The target is a DUF3558 domain-containing protein from Rhodococcus.

Target sequence: MWNSVMTRRTRNRTAALLAVAAGSVWLTGCGSAPDEAEQTAAKWDTVDPCTLAQDDDLAPLLTQGLTDGEPVQGAGRTECTWGNLEQLNVVTVSLASAPGDDADTLRTVTVAGRTGSVLAESKYQCIVEFDSEDDGTLAIEAKFGLDAVATPDSSCDRVEPLAEQSLSRLAWNA

Starting minibinder: DLEDIPDRILREYDRKKPNKNELLDLVVDFLFDYVDKHDDEKDVEEAAKYLIKFLKEKFPEVLA

Modelled complex:
Amino acid sequence: MWNSVMTRRTRNRTAALLAVAAGSVWLTGCGSAPDEAEQTAAKWDTVDPCTLAQDDDLAPLLTQGLTDGEPVQGAGRTECTWGNLEQLNVVTVSLASAPGDDADTLRTVTVAGRTGSVLAESKYQCIVEFDSEDDGTLAIEAKFGLDAVATPDSSCDRVEPLAEQSLSRLAWNA
Amino acid sequence: DLEDIPDRILREYDRKKPNKNELLDLVVDFLFDYVDKHDDEKDVEEAAKYLIKFLKEKFPEVLA
Repeated sequence: MWNSVMTRRTRNRTAALLAVAAGSVWLTGCGSAPDEAEQTAAKWDTVDPCTLAQDDDLAPLLTQGLTDGEPVQGAGRTECTWGNLEQLNVVTVSLASAPGDDADTLRTVTVAGRTGSVLAESKYQCIVEFDSEDDGTLAIEAKFGLDAVATPDSSCDRVEPLAEQSLSRLAWNA
Repeated sequence: DLEDIPDRILREYDRKKPNKNELLDLVVDFLFDYVDKHDDEKDVEEAAKYLIKFLKEKFPEVLA
């Protein structure tokens, strides 16, 4: 309820000297009232997947700023692919109506409150997939050529920040 | 075999007519198939450099 947190803060004890906890000011922000401004989850077929990753999201995966992603459309899915020739690194973000049928889940992850299925994971490749039921499915694939030799961490650890941003941009975050 | 990969890339290029990033994706898939056969990171690094050189020589306009 809007208990006028804003107004109370001014008359605290600090206010009362106080103001603090109460008005502070915080809560109304960070607890994010399930307000009105909450975004509606986007449908997979209304979003250009090239908008789901920006340069800051891609830099940890592609080691250099890239030119624009290039979209590819197929039956029942769309994708956008970015690449870096000097490292042979490639990132693909895909949207589809439903999850793929063929791959076993190696493990699950939680990103932005959503459970994702890791379908491939090594230092060279990550495939992770998030299903939002009627809204669609997001898949992110990253492949690392020379960069995998220089940065031997798990590829899916490297992908999680992009996944978080992509889910947020779709308003599929929980 | 590493020397066979360029011809396979060219056949897939003619068949799929990929854009630049799709071409890179295709090439990385061939690299991964090679990596499965070679556990030495130096061999993987050499293979990747070989394929990068091939791409720059064969597709300079596409990859510019």

All structures here, and all verdicts on whether a change helps, harms or maintains binding, come from computation rather than measurement.

What happens when the starting binder's Asp39 is changed to Gly?

Result: Predicted binding is essentially unchanged. Neither residue makes a lasting contact with the target from this loop, which may explain why the acid is dispensable. The starting design remains the parent, against which mutants are compared.

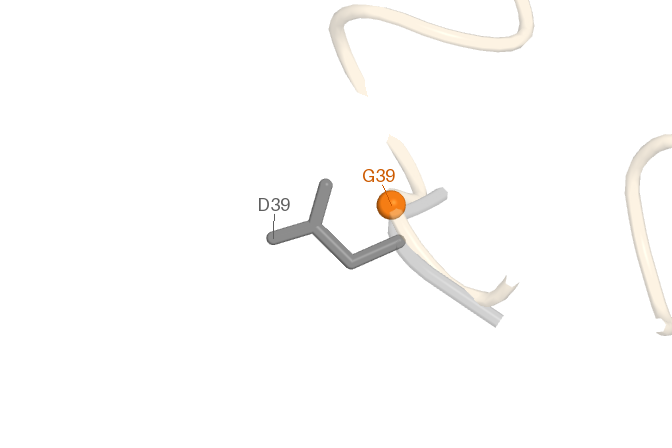
Asp39 to Gly, with no target residue near enough to draw; close-ups show old side chains in gray, new ones in orange and target residues in blue. The close-ups each come from a single predicted structure, whose polar contacts are dashed; only those that persist from model to model count as bonds in the text.

How does the binder respond to Val28 to Asn?

Result: This mutant is expected to be a much weaker binder. In the parent, Val28 on helix 2 rests against the target's Leu88 and Lys143, whereas the mutant has no reliably modelled complex. With these neighbours, a polar amide may be a poor replacement for the nonpolar contact.

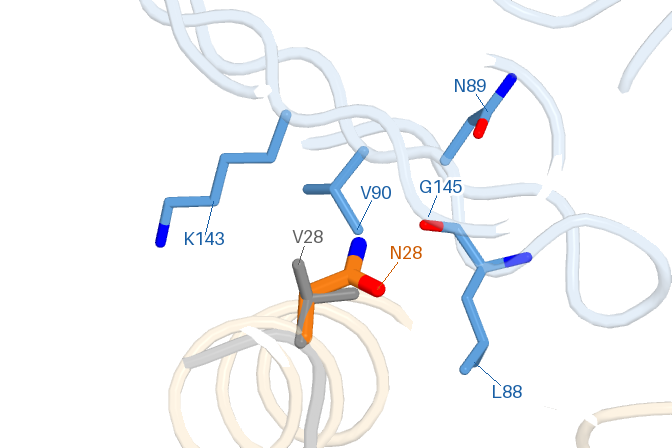
Val28 to Asn, overlaid on the parent's pose, near target Leu88, Val90 and Lys143.

What does Asn19 to Phe do to the binder?

Result: The substitution is predicted to diminish binding sharply. Asn19 lies in a loop against the target's Glu70, and with Phe the binder cannot be placed with confidence. A bulky ring unable to donate a hydrogen bond probably suits this acidic neighbour poorly.

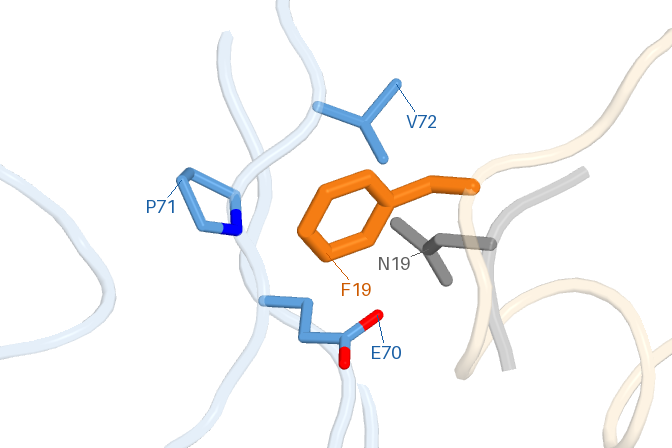
Asn19 to Phe, overlaid on the parent's pose, beside target Glu70, Pro71 and Val72.

What follows from changing the binder's Phe32 to Gln?

Result: The mutant is far less likely to bind, by the model. Phe32 on helix 2 meets the target's Tyr124, Gln125 and Lys143, and no dependable bound arrangement emerges with Gln. The ring likely supplies a broad nonpolar surface that a flexible amide cannot match.

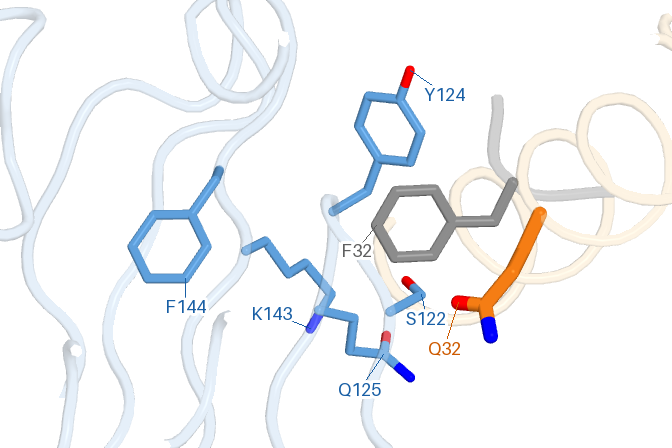
Phe32 to Gln near target Tyr124, Gln125 and Lys143.

How do Glu22 to Asp, Asp25 to Tyr, Val35 to Ile and Ala48 to Ser act together?

Result: They give a poorer predicted binder. On helix 2, the shorter Asp22 loses touch with the target's Val72. Tyr25 keeps Val90 and hydrogen-bonds to Thr67 and the Thr81 backbone, but gives up the salt bridge to Lys143. Binder Ile35 and Ser48 retain their respective partners, target Tyr124 and Leu146.

Elsewhere, binder Asn21 loses its hold on target Thr81 and Trp82. These losses may outweigh new packing against target Leu88, Val90 and Val149, though no single substitution can be blamed.

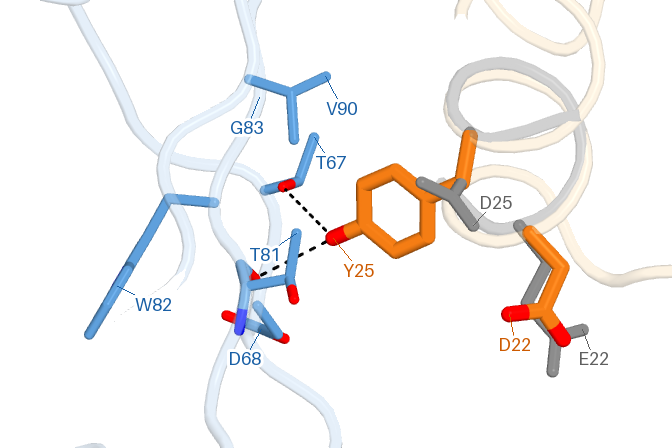
Asp25 to Tyr and Glu22 to Asp, with the parent overlaid on the mutant's pose, near target Thr67, Thr81 and Val90.

What is the effect of Glu22 to Tyr, Leu31 to Ile, Val44 to Gln and Leu55 to Phe?

Result: The combination is predicted to bind far more weakly, and its placement is uncertain. In the parent, Glu22 contacts the target's Val72, and Leu31 only grazes Leu88 and Gly145. On binder helix 3, Val44 meets target Tyr124 and Leu55 meets Leu85. Added polarity at 44 or bulk at 55 could disturb that packing, but the effects cannot be separated.

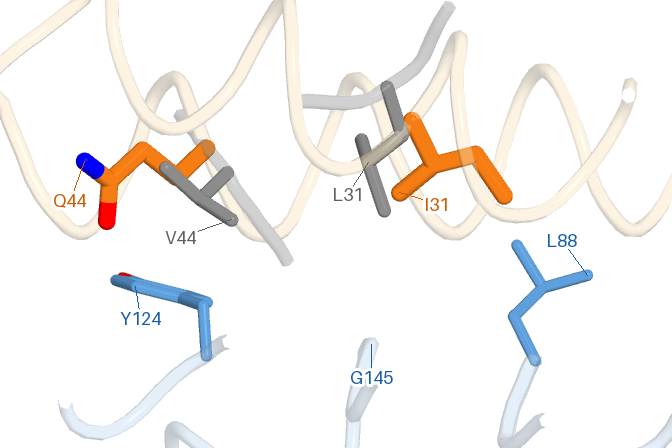
Leu31 to Ile and Val44 to Gln, overlaid on the parent's pose, near target Leu88, Tyr124 and Gly145.

Suppose the binder takes Leu24 to Ile, Asp25 to Ser, Phe32 to Gln and Glu45 to Ile. How does it fare?

Result: It is a much poorer predicted binder, with no convincing complex. The replaced residues contacted target Gly83 to Leu85 (Leu24), Val90 and Lys143 (Asp25), the Tyr124 patch (Phe32) and Leu146 (Glu45). Gln32 was damaging alone and could account for this outcome, so little is learned about the other substitutions.

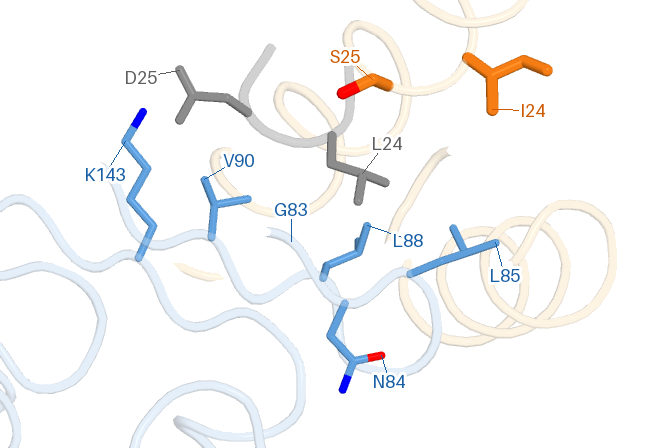
Leu24 to Ile and Asp25 to Ser, overlaid on the parent's pose, near target Leu85, Val90 and Lys143.

What comes of Glu22 to Lys, Leu31 to Ile, Lys56 to Glu and Leu63 to Val?

Result: Together they are predicted to diminish binding greatly, and no reliable pose is found. Reversing the charge of binder Lys56, on helix 3, would replace its salt bridge to target Glu86 with repulsion. Shortening Leu63, in the terminal loop, might also uncover target Leu85. Either could contribute, as could the changes at 22 and 31.

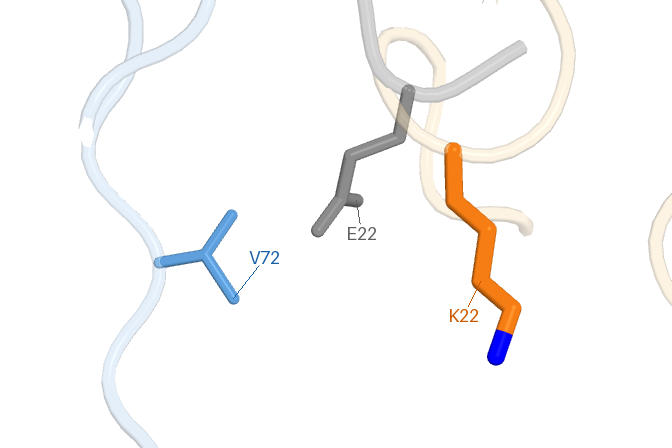
Glu22 to Lys, overlaid on the parent's pose, beside target Val72.

How does a mutant with Asn21 to Asp, Phe32 to Lys, Val44 to Ala and Leu51 to Ala compare?

Result: By the model it is much less likely to bind, and its position on the target is unresolved. The parent's Asn21, on helix 2, hydrogen-bonds to the backbone of target Thr81 and Gly83, and Asp lacks its side-chain donor. The other substitutions remove nonpolar surface facing target Tyr124 and, marginally, Leu88. The cause may well be shared.

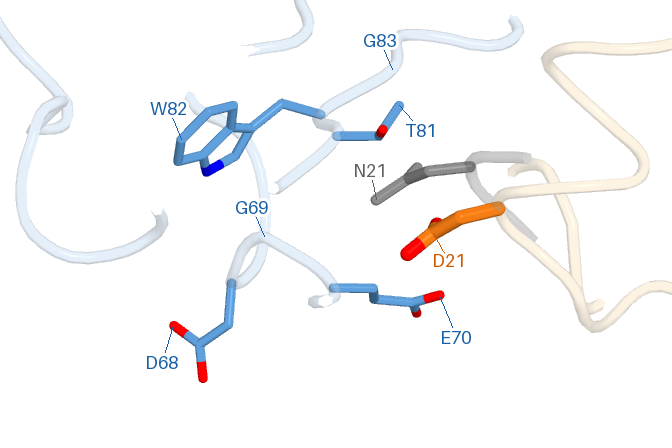
Asn21 to Asp, overlaid on the parent's pose, near target Glu70, Thr81, Trp82 and Gly83.

What about Val28 to Ala, Asp29 to Ser, Val44 to Phe and Leu63 to Ile?

Result: This mutant is expected to be a weaker binder. Ala28 still touches the target's Lys143 but no longer reaches Leu88, while Ser29 offers Lys143 a hydrogen bond in place of a salt bridge. Phe44 adds target Gly145 to its Tyr124 contact, and Ile63 stays on Leu85. Binder Ile52 gains Gln87, but Val35 loses Tyr124. The losses along helix 2 may outweigh the gains.

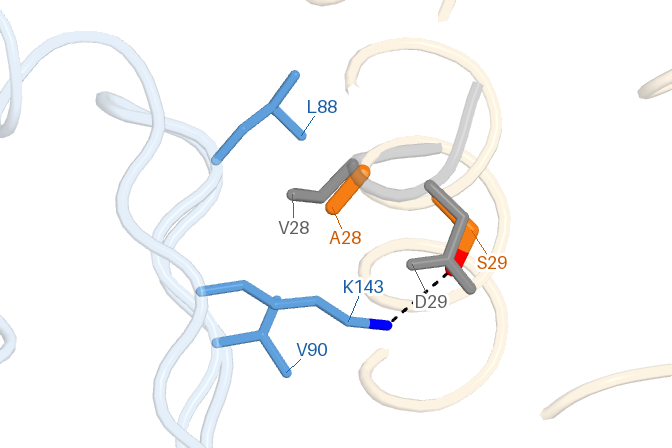
Val28 to Ala and Asp29 to Ser near target Leu88, Val90 and Lys143.

What happens with Asn19 to Ser, Leu24 to Ile, Asp43 to Ala and Phe54 to Ala?

Result: The mutant is predicted to bind much more weakly, and it adopts no trustworthy pose. The parent's Asn19 and Leu24 touch target Glu70 and Gly83 to Leu85, respectively, while Asp43 and Phe54 on helix 3 have no steady target partner. Losing the large Phe54 might loosen the binder's own fold, but the contacts do not establish a cause.

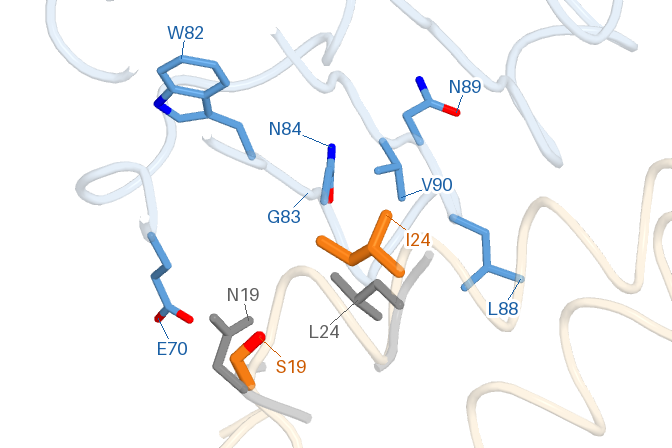
Leu24 to Ile and Asn19 to Ser, overlaid on the parent's pose, near target Glu70, Gly83 and Leu88.

What does the single substitution Asp25 to Leu do?

Result: It makes a far poorer predicted binder. Leu25 lies against the target's Thr81 and Val90 but cannot form the salt bridge to Lys143. Binder Asn21 also loses its Trp82 contact and its hydrogen bond to the Gly83 backbone. Position 25 seems to need a polar partner for the lysine more than extra nonpolar bulk.

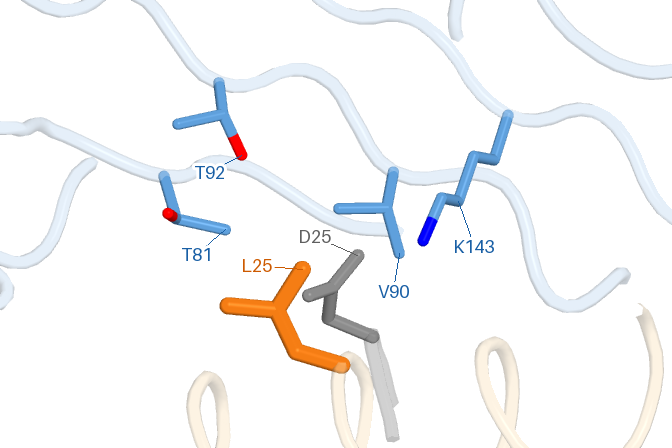
Asp25 to Leu near target Thr81, Val90 and Lys143.

How do Leu24 to Ile, Val28 to Asn, Val44 to Phe and Glu61 to Lys work in combination?

Result: They are predicted to boost binding, and this mutant becomes the parent. Ile24 keeps the target's Gly83 to Leu85 and adds Leu88 and Val90. Asn28 hydrogen-bonds to the Leu88 backbone while still touching Lys143. Phe44 extends from Tyr124 to Gly145 and Val149, and Lys61, in a loop, stays off the interface. Binder Asn21 gains a backbone hydrogen bond to Glu70 and Ile52 reaches Gln87, although Phe32 loses Gln125 and Lys143.

Asn28 was harmful alone, so context matters. Perhaps Ile24 supplies the Leu88 packing that Val28 provided, freeing the amide to bond, but no substitution can be credited individually.

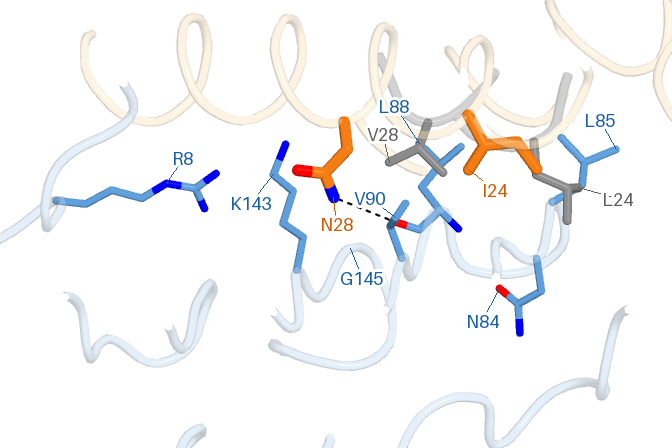
Leu24 to Ile and Val28 to Asn near target Leu85, Leu88, Val90 and Lys143.

In this parent, what is the effect of Asp25 to Ser?

Result: Predicted binding stays about level, and the parent keeps Asp25. Serine preserves the contact with target Val90 and replaces the Lys143 salt bridge with a hydrogen bond. Unlike Leu or Tyr, it still engages the lysine, suggesting that a small polar group suffices here.

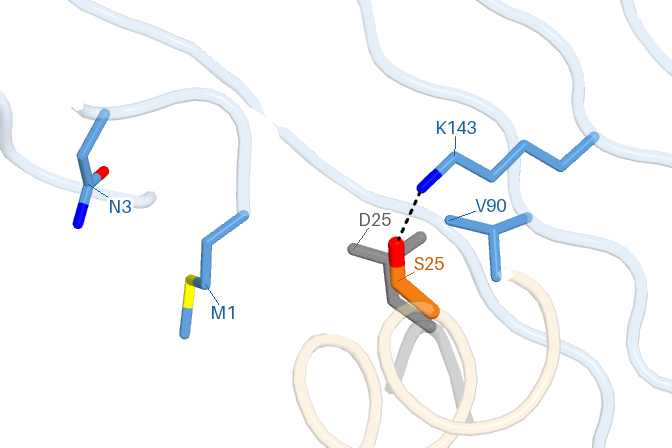
Asp25 to Ser near target Val90 and Lys143.

What does Asn19 to Ser do on its own?

Result: This mutant is predicted to bind more tightly and becomes the parent. Asn19 both hydrogen-bonded to and pressed against the target's Glu70, whereas Ser19 keeps just the hydrogen bond. A smaller donor may fit more comfortably, consistent with the result for Phe, though no new contact explains the gain.

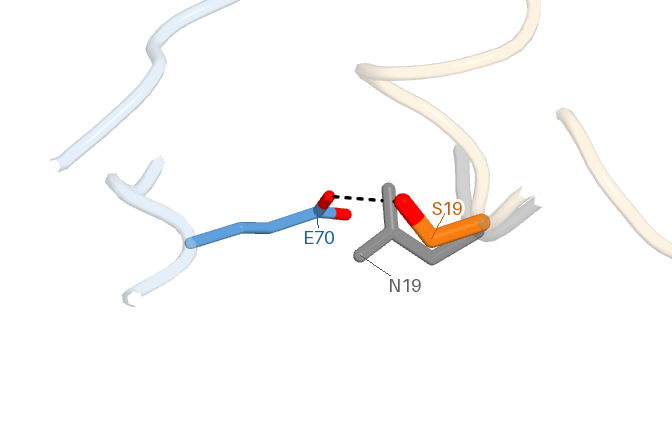
Asn19 to Ser beside target Glu70.

How does the binder respond to Asp1 to Gly?

Result: It is expected to be a far weaker binder, with no confidently placed complex. Asp1, at the binder's N terminus, has no lasting target contact, so the interface does not explain this outcome. The parent keeps Asp1.

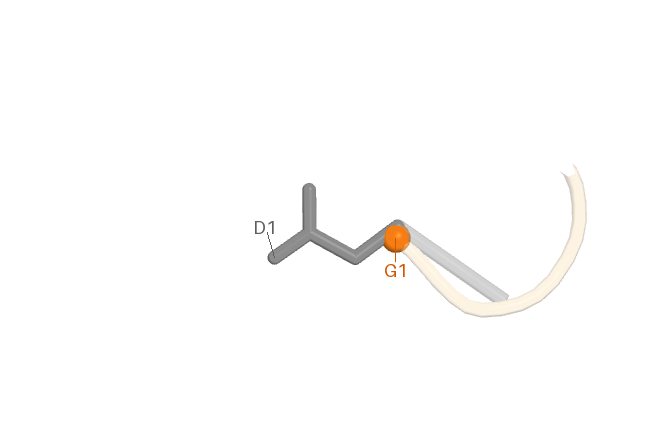
Asp1 to Gly, overlaid on the parent's pose, with no target residue near enough to draw.

The best design carries Asn19 to Ser, Leu24 to Ile, Val28 to Asn, Val44 to Phe and Glu61 to Lys. It is a better predicted binder than the starting design, and its interface is modelled with confidence.

Final sequence: DLEDIPDRILREYDRKKPSKNELIDLVNDFLFDYVDKHDDEKDFEEAAKYLIKFLKEKFPKVLA

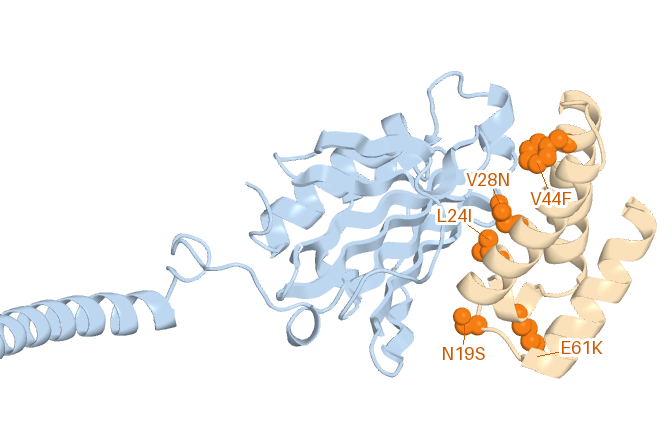
The final complex, with the target pale blue, the binder pale orange and the substituted side chains as orange spheres.

For this target, the predictions favor nonpolar packing bordered by compact polar groups. Binder Ile24, Val27, Ile52, Leu55 and Leu63 cover the target's Leu85 and Leu88, while Ala48, Lys49 and Ile52 meet Leu146. Around target Tyr124, they favor an aromatic residue at 32, with Val35 and Phe44 alongside. The polar contacts call for a small donor at 19 for Glu70, Asn21 for the Thr81 and Gly83 backbone, and Asp or Ser at 25 for Lys143. Asp29 and Glu41 add salt bridges to target Lys143 and Lys123.

The predictions argue against a bulky ring at 19, Leu at 25, a polar residue at 32, and Asn28 without its accompanying substitutions. They also caution against assuming that a residue away from the interface, such as Asp1, is free to change.